Editing a nanobody against a VOC domain-containing protein

Target, a VOC domain-containing protein: MILNHVSVGASDVVKAVGFYDSVLSTLSIKRAHYIENIAAAYGENFEFWVGSPCEGKATSSNGAHVAFNAPSKEAVDQFYARAIELGGSCAGKPGLRPEYGEAYYAAFVRDLDGNKIEAVSM

Starting nanobody, numbered sequentially along the chain: DVQLVESGGGLVQAGGSLRLSCAASGFTYSIDFMYWGRQAPGKGREWVSGIIEGIGFMAYASSVKGRFTISRDNAKNTLYLQMNNLKPEDTALYYCVKGVMIRDPKTGKKEVVEYWGQGTQVTVSS

The predicted pose of the binder on its target:
Amino acid sequence: MILNHVSVGASDVVKAVGFYDSVLSTLSIKRAHYIENIAAAYGENFEFWVGSPCEGKATSSNGAHVAFNAPSKEAVDQFYARAIELGGSCAGKPGLRPEYGEAYYAAFVRDLDGNKIEAVSM
Amino acid sequence: DVQLVESGGGLVQAGGSLRLSCAASGFTYSIDFMYWGRQAPGKGREWVSGIIEGIGFMAYASSVKGRFTISRDNAKNTLYLQMNNLKPEDTALYYCVKGVMIRDPKTGKKEVVEYWGQGTQVTVSS
Repeated sequence: MILNHVSVGASDVVKAVGFYDSVLSTLSIKRAHYIENIAAAYGENFEFWVGSPCEGKATSSNGAHVAFNAPSKEAVDQFYARAIELGGSCAGKPGLRPEYGEAYYAAFVRDLDGNKIEAVSM
Repeated sequence: DVQLVESGGGLVQAGGSLRLSCAASGFTYSIDFMYWGRQAPGKGREWVSGIIEGIGFMAYASSVKGRFTISRDNAKNTLYLQMNNLKPEDTALYYCVKGVMIRDPKTGKKEVVEYWGQGTQVTVSS
């Protein structure tokens, strides 16, 4: 595994933590730690962070996204539905992506700050 | 083995300034975070400001934003809180907290252990 951790910025950390707690739970990913009003970390090895940027407003780069492993196609579906329910926006409905691989089943959403995230089952 | 020592508190008139320091010792360095909290007499603890400088996260409580500035000197392993335009409602015991990420040798999982300082008193007279 070549990535130790990744992070995304949030303008309202409390809301972002509420979003990610619920959305990542559909993938059996738990919050590892919460630093009040600053940041939350997810995964057993603190692989994913969301927090308040030191400078300026939270922004998202065009072309950046983070993909999470999903344990099943059902988890991918639940990830997408939960994100939409909590105010995220669609960036790609759940479905097979045969151009990426025969079993590649994924959904794409944007979080409350426009960060693109994906759940993928293979 | 991990110790936090706050200093810089005292008595100051409203409108004045103080600079708090939190010197950390006995730490093994990895991703860590530090923050200031405070507790006024008869009230619960209130989070004030925190920083995770490596990842680049920082925040302030709304009651202190614009008046307080948090900073960290990694070479000295010291956290600072510059408090300007102090008000009587800022009167409290100010304490620092350091969270250290460790790997539990029994489970292999990463976890955070938090260490707390004893605090330094700030009293703002009107």

All structures and effects on binding described here were computed, and none has been tested by experiment.

1. Ile55Leu came out ahead of the starting design in the prediction. This CDR2 residue rested against target Trp49 both before and after the edit, so the contacts alone did not explain the gain. Leucine branches farther from the backbone than isoleucine and may have fitted the flat indole ring more comfortably. The edit was carried forward.

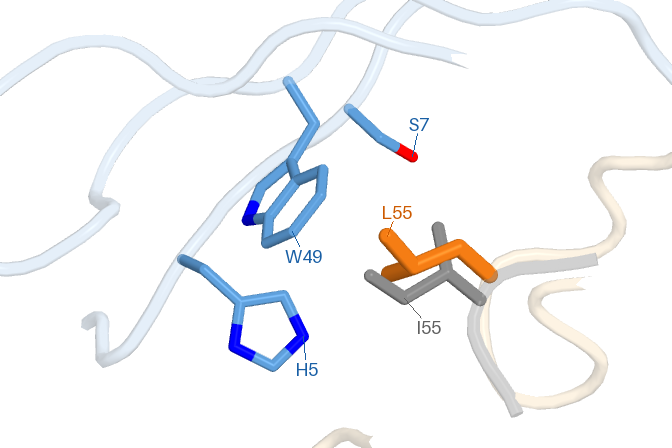
Ile55Leu near target His5, Ser7 and Trp49, with the old side chain in gray, the new one in orange and target residues in blue. Dashes in these pictures mark polar contacts in a single prediction; the discussion ignores those that don't recur across predictions.

2. With Gly50Phe, the design fell far behind the running best in the prediction. The CDR2 glycine had only grazed target Ile38, whereas the phenylalanine lay against Ile35 and Ile38. Binder Ile52 lost both of those residues, and framework Trp47 lost target Glu36, although binder Phe57 gained target Val8. The ring probably crowded out neighbors that already served this patch, and it was dropped.

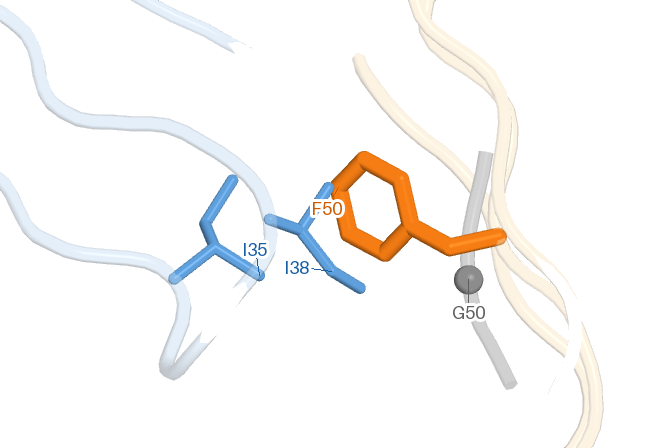
Gly50Phe with target Ile35 and Ile38.

3. Phe33Tyr, Ile52Leu and Phe57Met together came out about level with the running best. In CDR1, the tyrosine kept the packing on target His33 and Ile35 and added a hydrogen bond to His33. In CDR2, Leu52 left target Ile35 and Ile38 for Trp49, while Met57 held Gly51 and Ser52 but gave up Ser7, Ala39 and Val50. Gains and losses may have canceled, and the set was not kept.

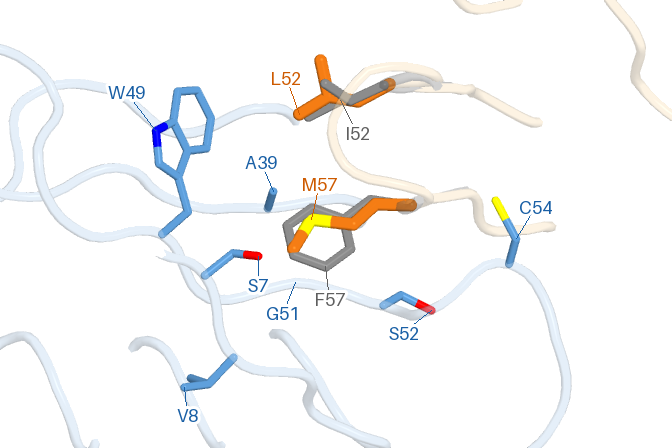
Phe57Met and Ile52Leu among target Ser7, Val8, Ala39, Trp49, Gly51, Ser52 and Cys54.

4. The prediction put Gly56Phe, Met58Trp and Met101Tyr far behind the running best. Their contacts gave no explanation: in CDR2, position 56 kept its backbone hydrogen bond to target Cys54, and position 58 still bonded to Ser52 and leaned on Cys54. In CDR3, position 101 stayed against target Phe46 and Trp49. The added aromatic bulk may have strained the loops, and the edits were discarded.

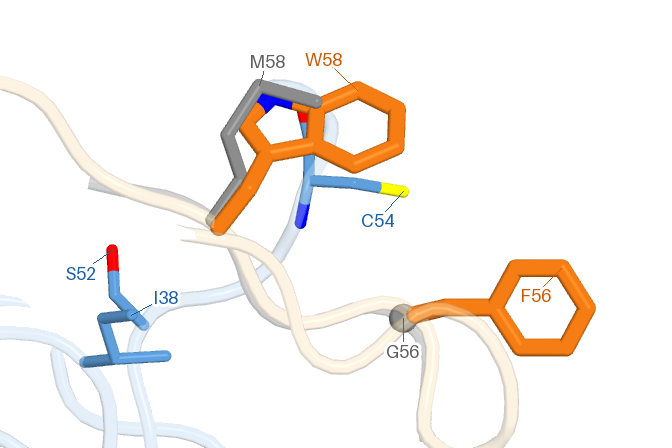
Met58Trp and Gly56Phe with target Ile38, Ser52 and Cys54.

5. Ile51Tyr left the design roughly even with the running best. The CDR2 isoleucine had scarcely reached target Ile38, and the tyrosine settled against target Cys54 instead. An extra contact there brought no predicted advantage, so isoleucine stayed.

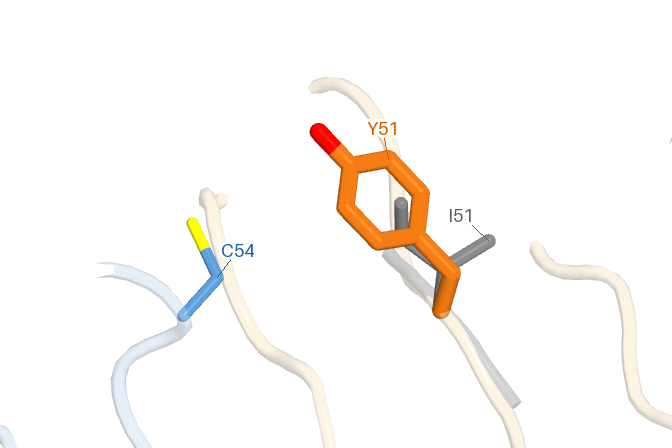
Ile51Tyr beside target Cys54.

6. Phe33Tyr paired with Glu111Ile came out ahead in the prediction. The tyrosine hydroxyl again offered a hydrogen bond to target His33, while its ring preserved the packing on His33 and Ile35. Position 111 in CDR3 only brushed target Phe46 with either side chain, though removing its negative charge could have suited a surface that included target Glu44. The contribution of each edit could not be separated, and both joined the running best.

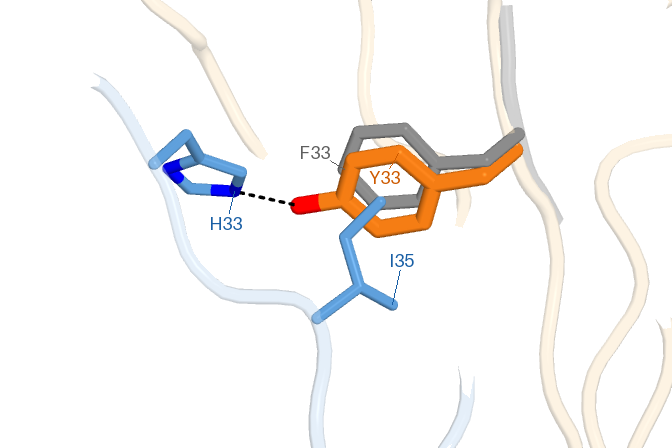
Phe33Tyr with target His33 and Ile35.

7. Ser30Asp, Gly54Ala and Met101Val moved the design ahead of the running best in the prediction. Position 30 in CDR1 and position 54 in CDR2 had no lasting target contact before or after. The shorter Val101 kept target Phe46 but let go of Trp49. Nearby, binder Lys109 added packing against target Glu44, and binder Lys110 formed a backbone hydrogen bond with it. CDR3 may have seated itself better, although no single edit could be credited. All three were carried forward.

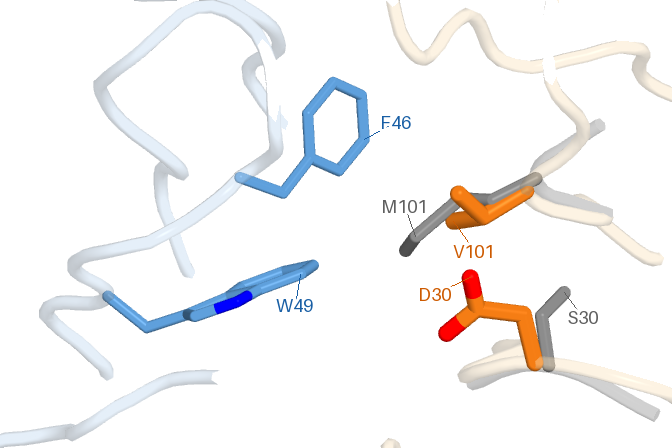
Met101Val and Ser30Asp, shown with target Phe46 and Trp49.

8. Combining Ile52Leu with Phe57Trp set the design far behind in the prediction. Leu52 again traded target Ile35 and Ile38 for Trp49. The new tryptophan kept the phenylalanine's partners and also reached target Trp49, but binder Met58 lost a hydrogen bond to target Ser52. Since Leu52 had been tolerated alongside Met57 in trial 3, the larger ring, alone or competing with the leucine for space, was a plausible cause. Neither edit was retained.

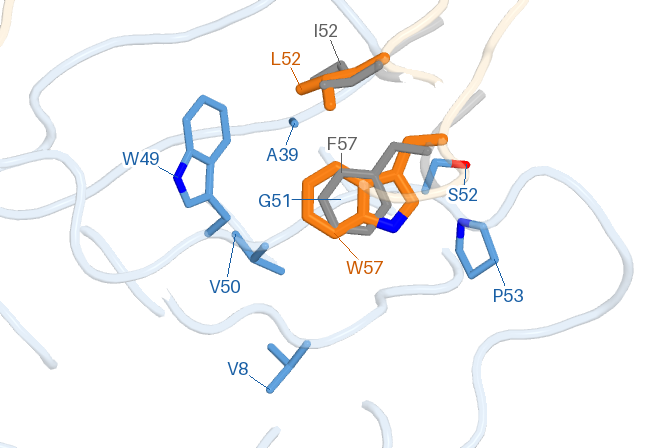
Phe57Trp and Ile52Leu among target Val8, Ala39, Trp49, Val50, Gly51, Ser52 and Pro53.

9. Leu55Glu came out far behind the running best in the prediction. The glutamate made a hydrogen bond to target His5 but abandoned the packing on target Trp49. A carboxylate is costly to strip of water, and the new bond apparently repaid neither that cost nor the lost hydrophobic contact. Leucine, which had also outdone isoleucine here, remained.

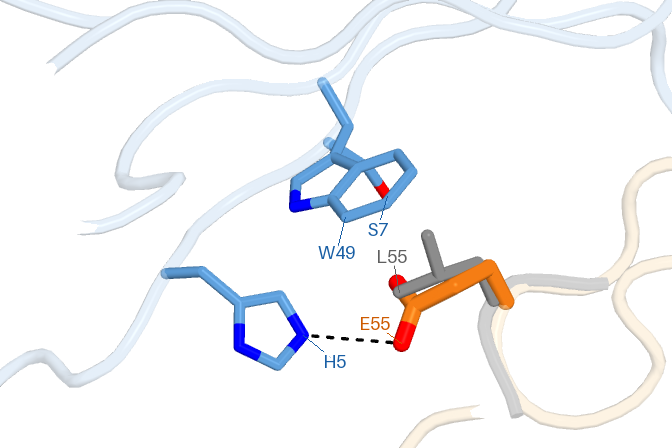
Leu55Glu near target His5, Ser7 and Trp49.

10. For Tyr33Phe with Asp104Asn, the prediction was about level with the running best. The phenylalanine stayed on target Ile35 but lost both the hydrogen bond and the packing with target His33. Position 104 in CDR3 made no consistent contact in either form, while binder Trp47 gained a hydrogen bond to the backbone of target Glu36. The tyrosine's bond therefore seemed dispensable, or its loss was offset. The running best kept Tyr33 and Asp104.

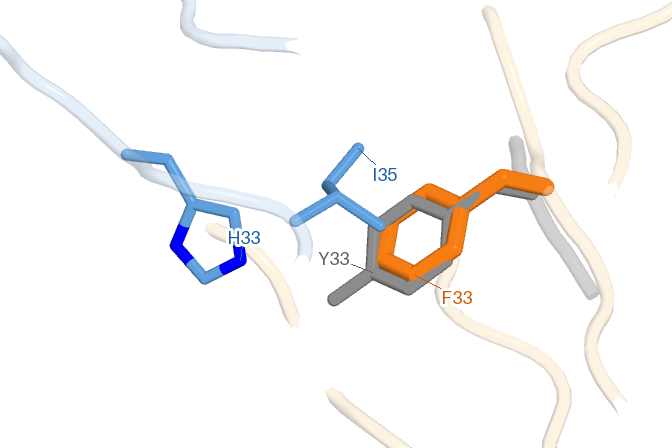
Tyr33Phe with target His33 and Ile35.

11. Tyr33Ala and Gly56Ser came out behind in the prediction. Alanine was too short to reach target His33 and only skimmed Ile35, while Ser56 preserved the backbone hydrogen bond to target Cys54. Losing the aromatic ring was a likely cost, given that phenylalanine had been tolerated, but replacing the flexible glycine could also have mattered. Both edits were set aside.

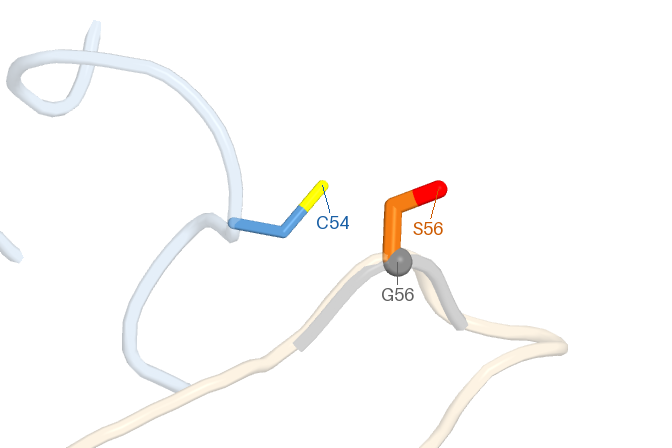
Gly56Ser beside target Cys54.

12. Ile31Thr, Met58Val and Lys109Asp landed far behind the running best in the prediction. In CDR1, the smaller, polar Thr31 nearly lost touch with target His5 and Trp49, whereas Val58 kept the methionine's contacts. Asp109 replaced a salt bridge to target Glu44 with a close pair of negative charges, and binder Lys110 shifted its hydrogen bond from the backbone of Glu44 to that of Asn45. Repulsion and weaker packing were both plausible costs, and the set was dropped.

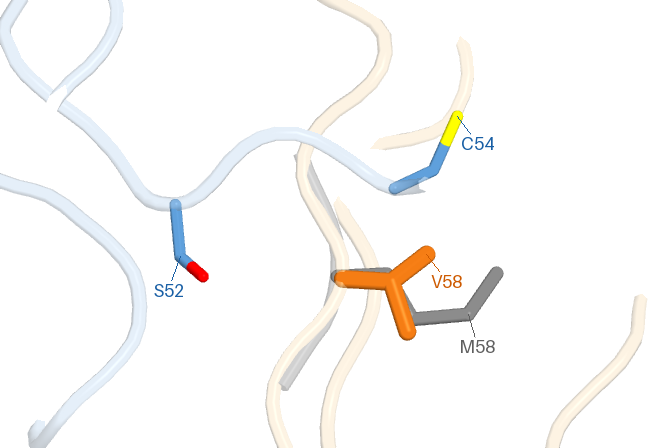
Met58Val with target Ser52 and Cys54.

13. After Ile31His, Phe57Leu and Ala59Tyr, the prediction placed the design far behind. His31 kept target His5 but lost Trp49, and Leu57 retained only Gly51 and Ser52 of the phenylalanine's target partners. In CDR2, Tyr59 pressed against target Asn37 and Ile38, which the alanine had hardly reached, and binder Trp47 lost both. Methionine had shed the same contacts at position 57 in an even trial, so that loss alone seemed an incomplete explanation. None of the edits was kept.

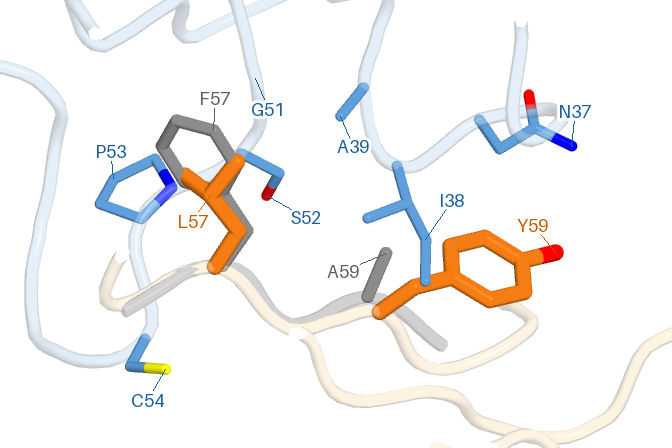
Phe57Leu and Ala59Tyr among target Asn37, Ile38, Ala39, Gly51, Ser52, Pro53 and Cys54.

14. Gly50Leu with Gly56Pro also trailed far behind the running best in the prediction. Leu50 lay against target Ile35 and Ile38, while binder Trp47 lost target Glu36 and Asn37 and binder Ile52 lost Ile38, echoing trial 2. Proline has no amide hydrogen, and although Pro56 touched target Cys54, the backbone hydrogen bond disappeared. New contacts from binder Phe57 to target Val8 and Trp49 evidently did not compensate, and both glycines stayed.

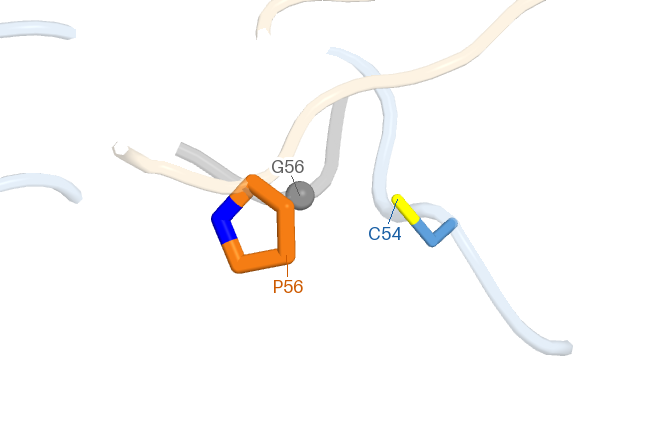
Gly56Pro beside target Cys54.

15. Ile31His, Gly50Arg and Ile111His came out far behind in the prediction. His31 formed a hydrogen bond with target His5 but again lost Trp49, and position 111 remained at the fringe of target Phe46. Arg50 spread across target Ile35, Glu36 and Ile38 and bonded to the Glu36 backbone, while binder Trp47 lost Glu36 and Ile38. Crowding at position 50 may again have contributed, and these edits were discarded.

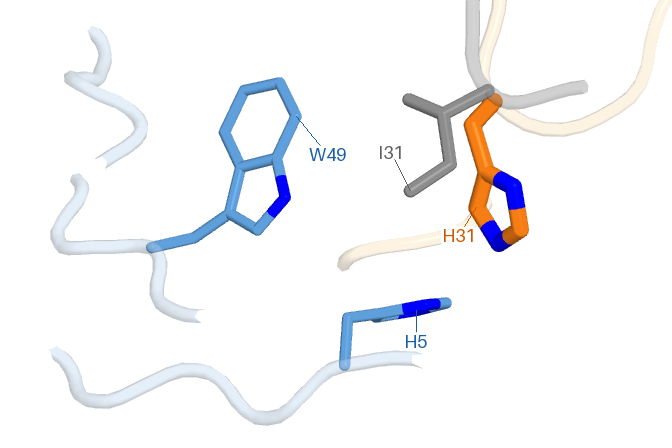
Ile31His with target His5 and Trp49.

The best design overall came from trial 7 and carried Ser30Asp, Phe33Tyr, Gly54Ala, Ile55Leu, Met101Val and Glu111Ile. It came out far ahead of the starting nanobody in the prediction, with a confidently modeled interface.

Final sequence: DVQLVESGGGLVQAGGSLRLSCAASGFTYDIDYMYWGRQAPGKGREWVSGIIEALGFMAYASSVKGRFTISRDNAKNTLYLQMNNLKPEDTALYYCVKGVVIRDPKTGKKIVVEYWGQGTQVTVSS

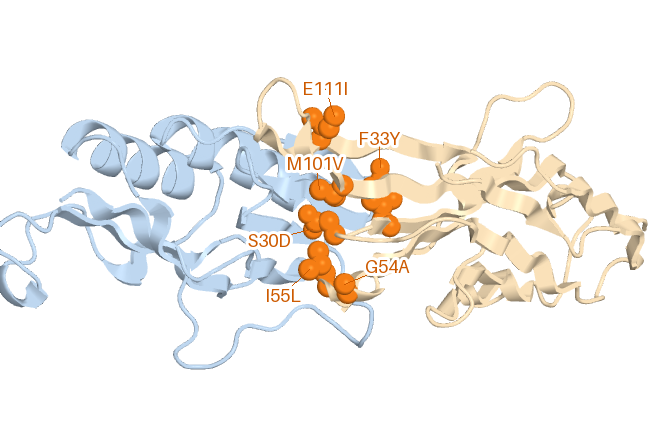
The final complex, with the target in pale blue, the binder in pale orange and side chains that differ from the start as orange spheres.

Against this target, the predictions favored moderately sized hydrophobic side chains around target Trp49, with binder Leu55 the best supported and Ile31 alongside it. They favored an aromatic ring at binder position 33, facing target His33 and Ile35, and Trp47 and Ile52 left undisturbed on the target's Ile35 to Ile38 stretch. Binder Phe57 covered the target's strands, while Gly56 and Met58 made backbone hydrogen bonds to target Cys54 and Ser52. In CDR3, the favored design placed Val101, Lys110 and Val112 against target Phe46, Arg103 at Asn45, and a positive Lys109 opposite Glu44.

The predictions most directly disfavored a bulky residue at binder position 50 and glutamate at 55. With less certainty, because the edits came in groups, they argued against replacing Gly56, polar residues at 31, alanine at 33, larger rings at 57 or 59, and a negative charge at 109. Added contacts tended to be a poor trade when they displaced those already in place.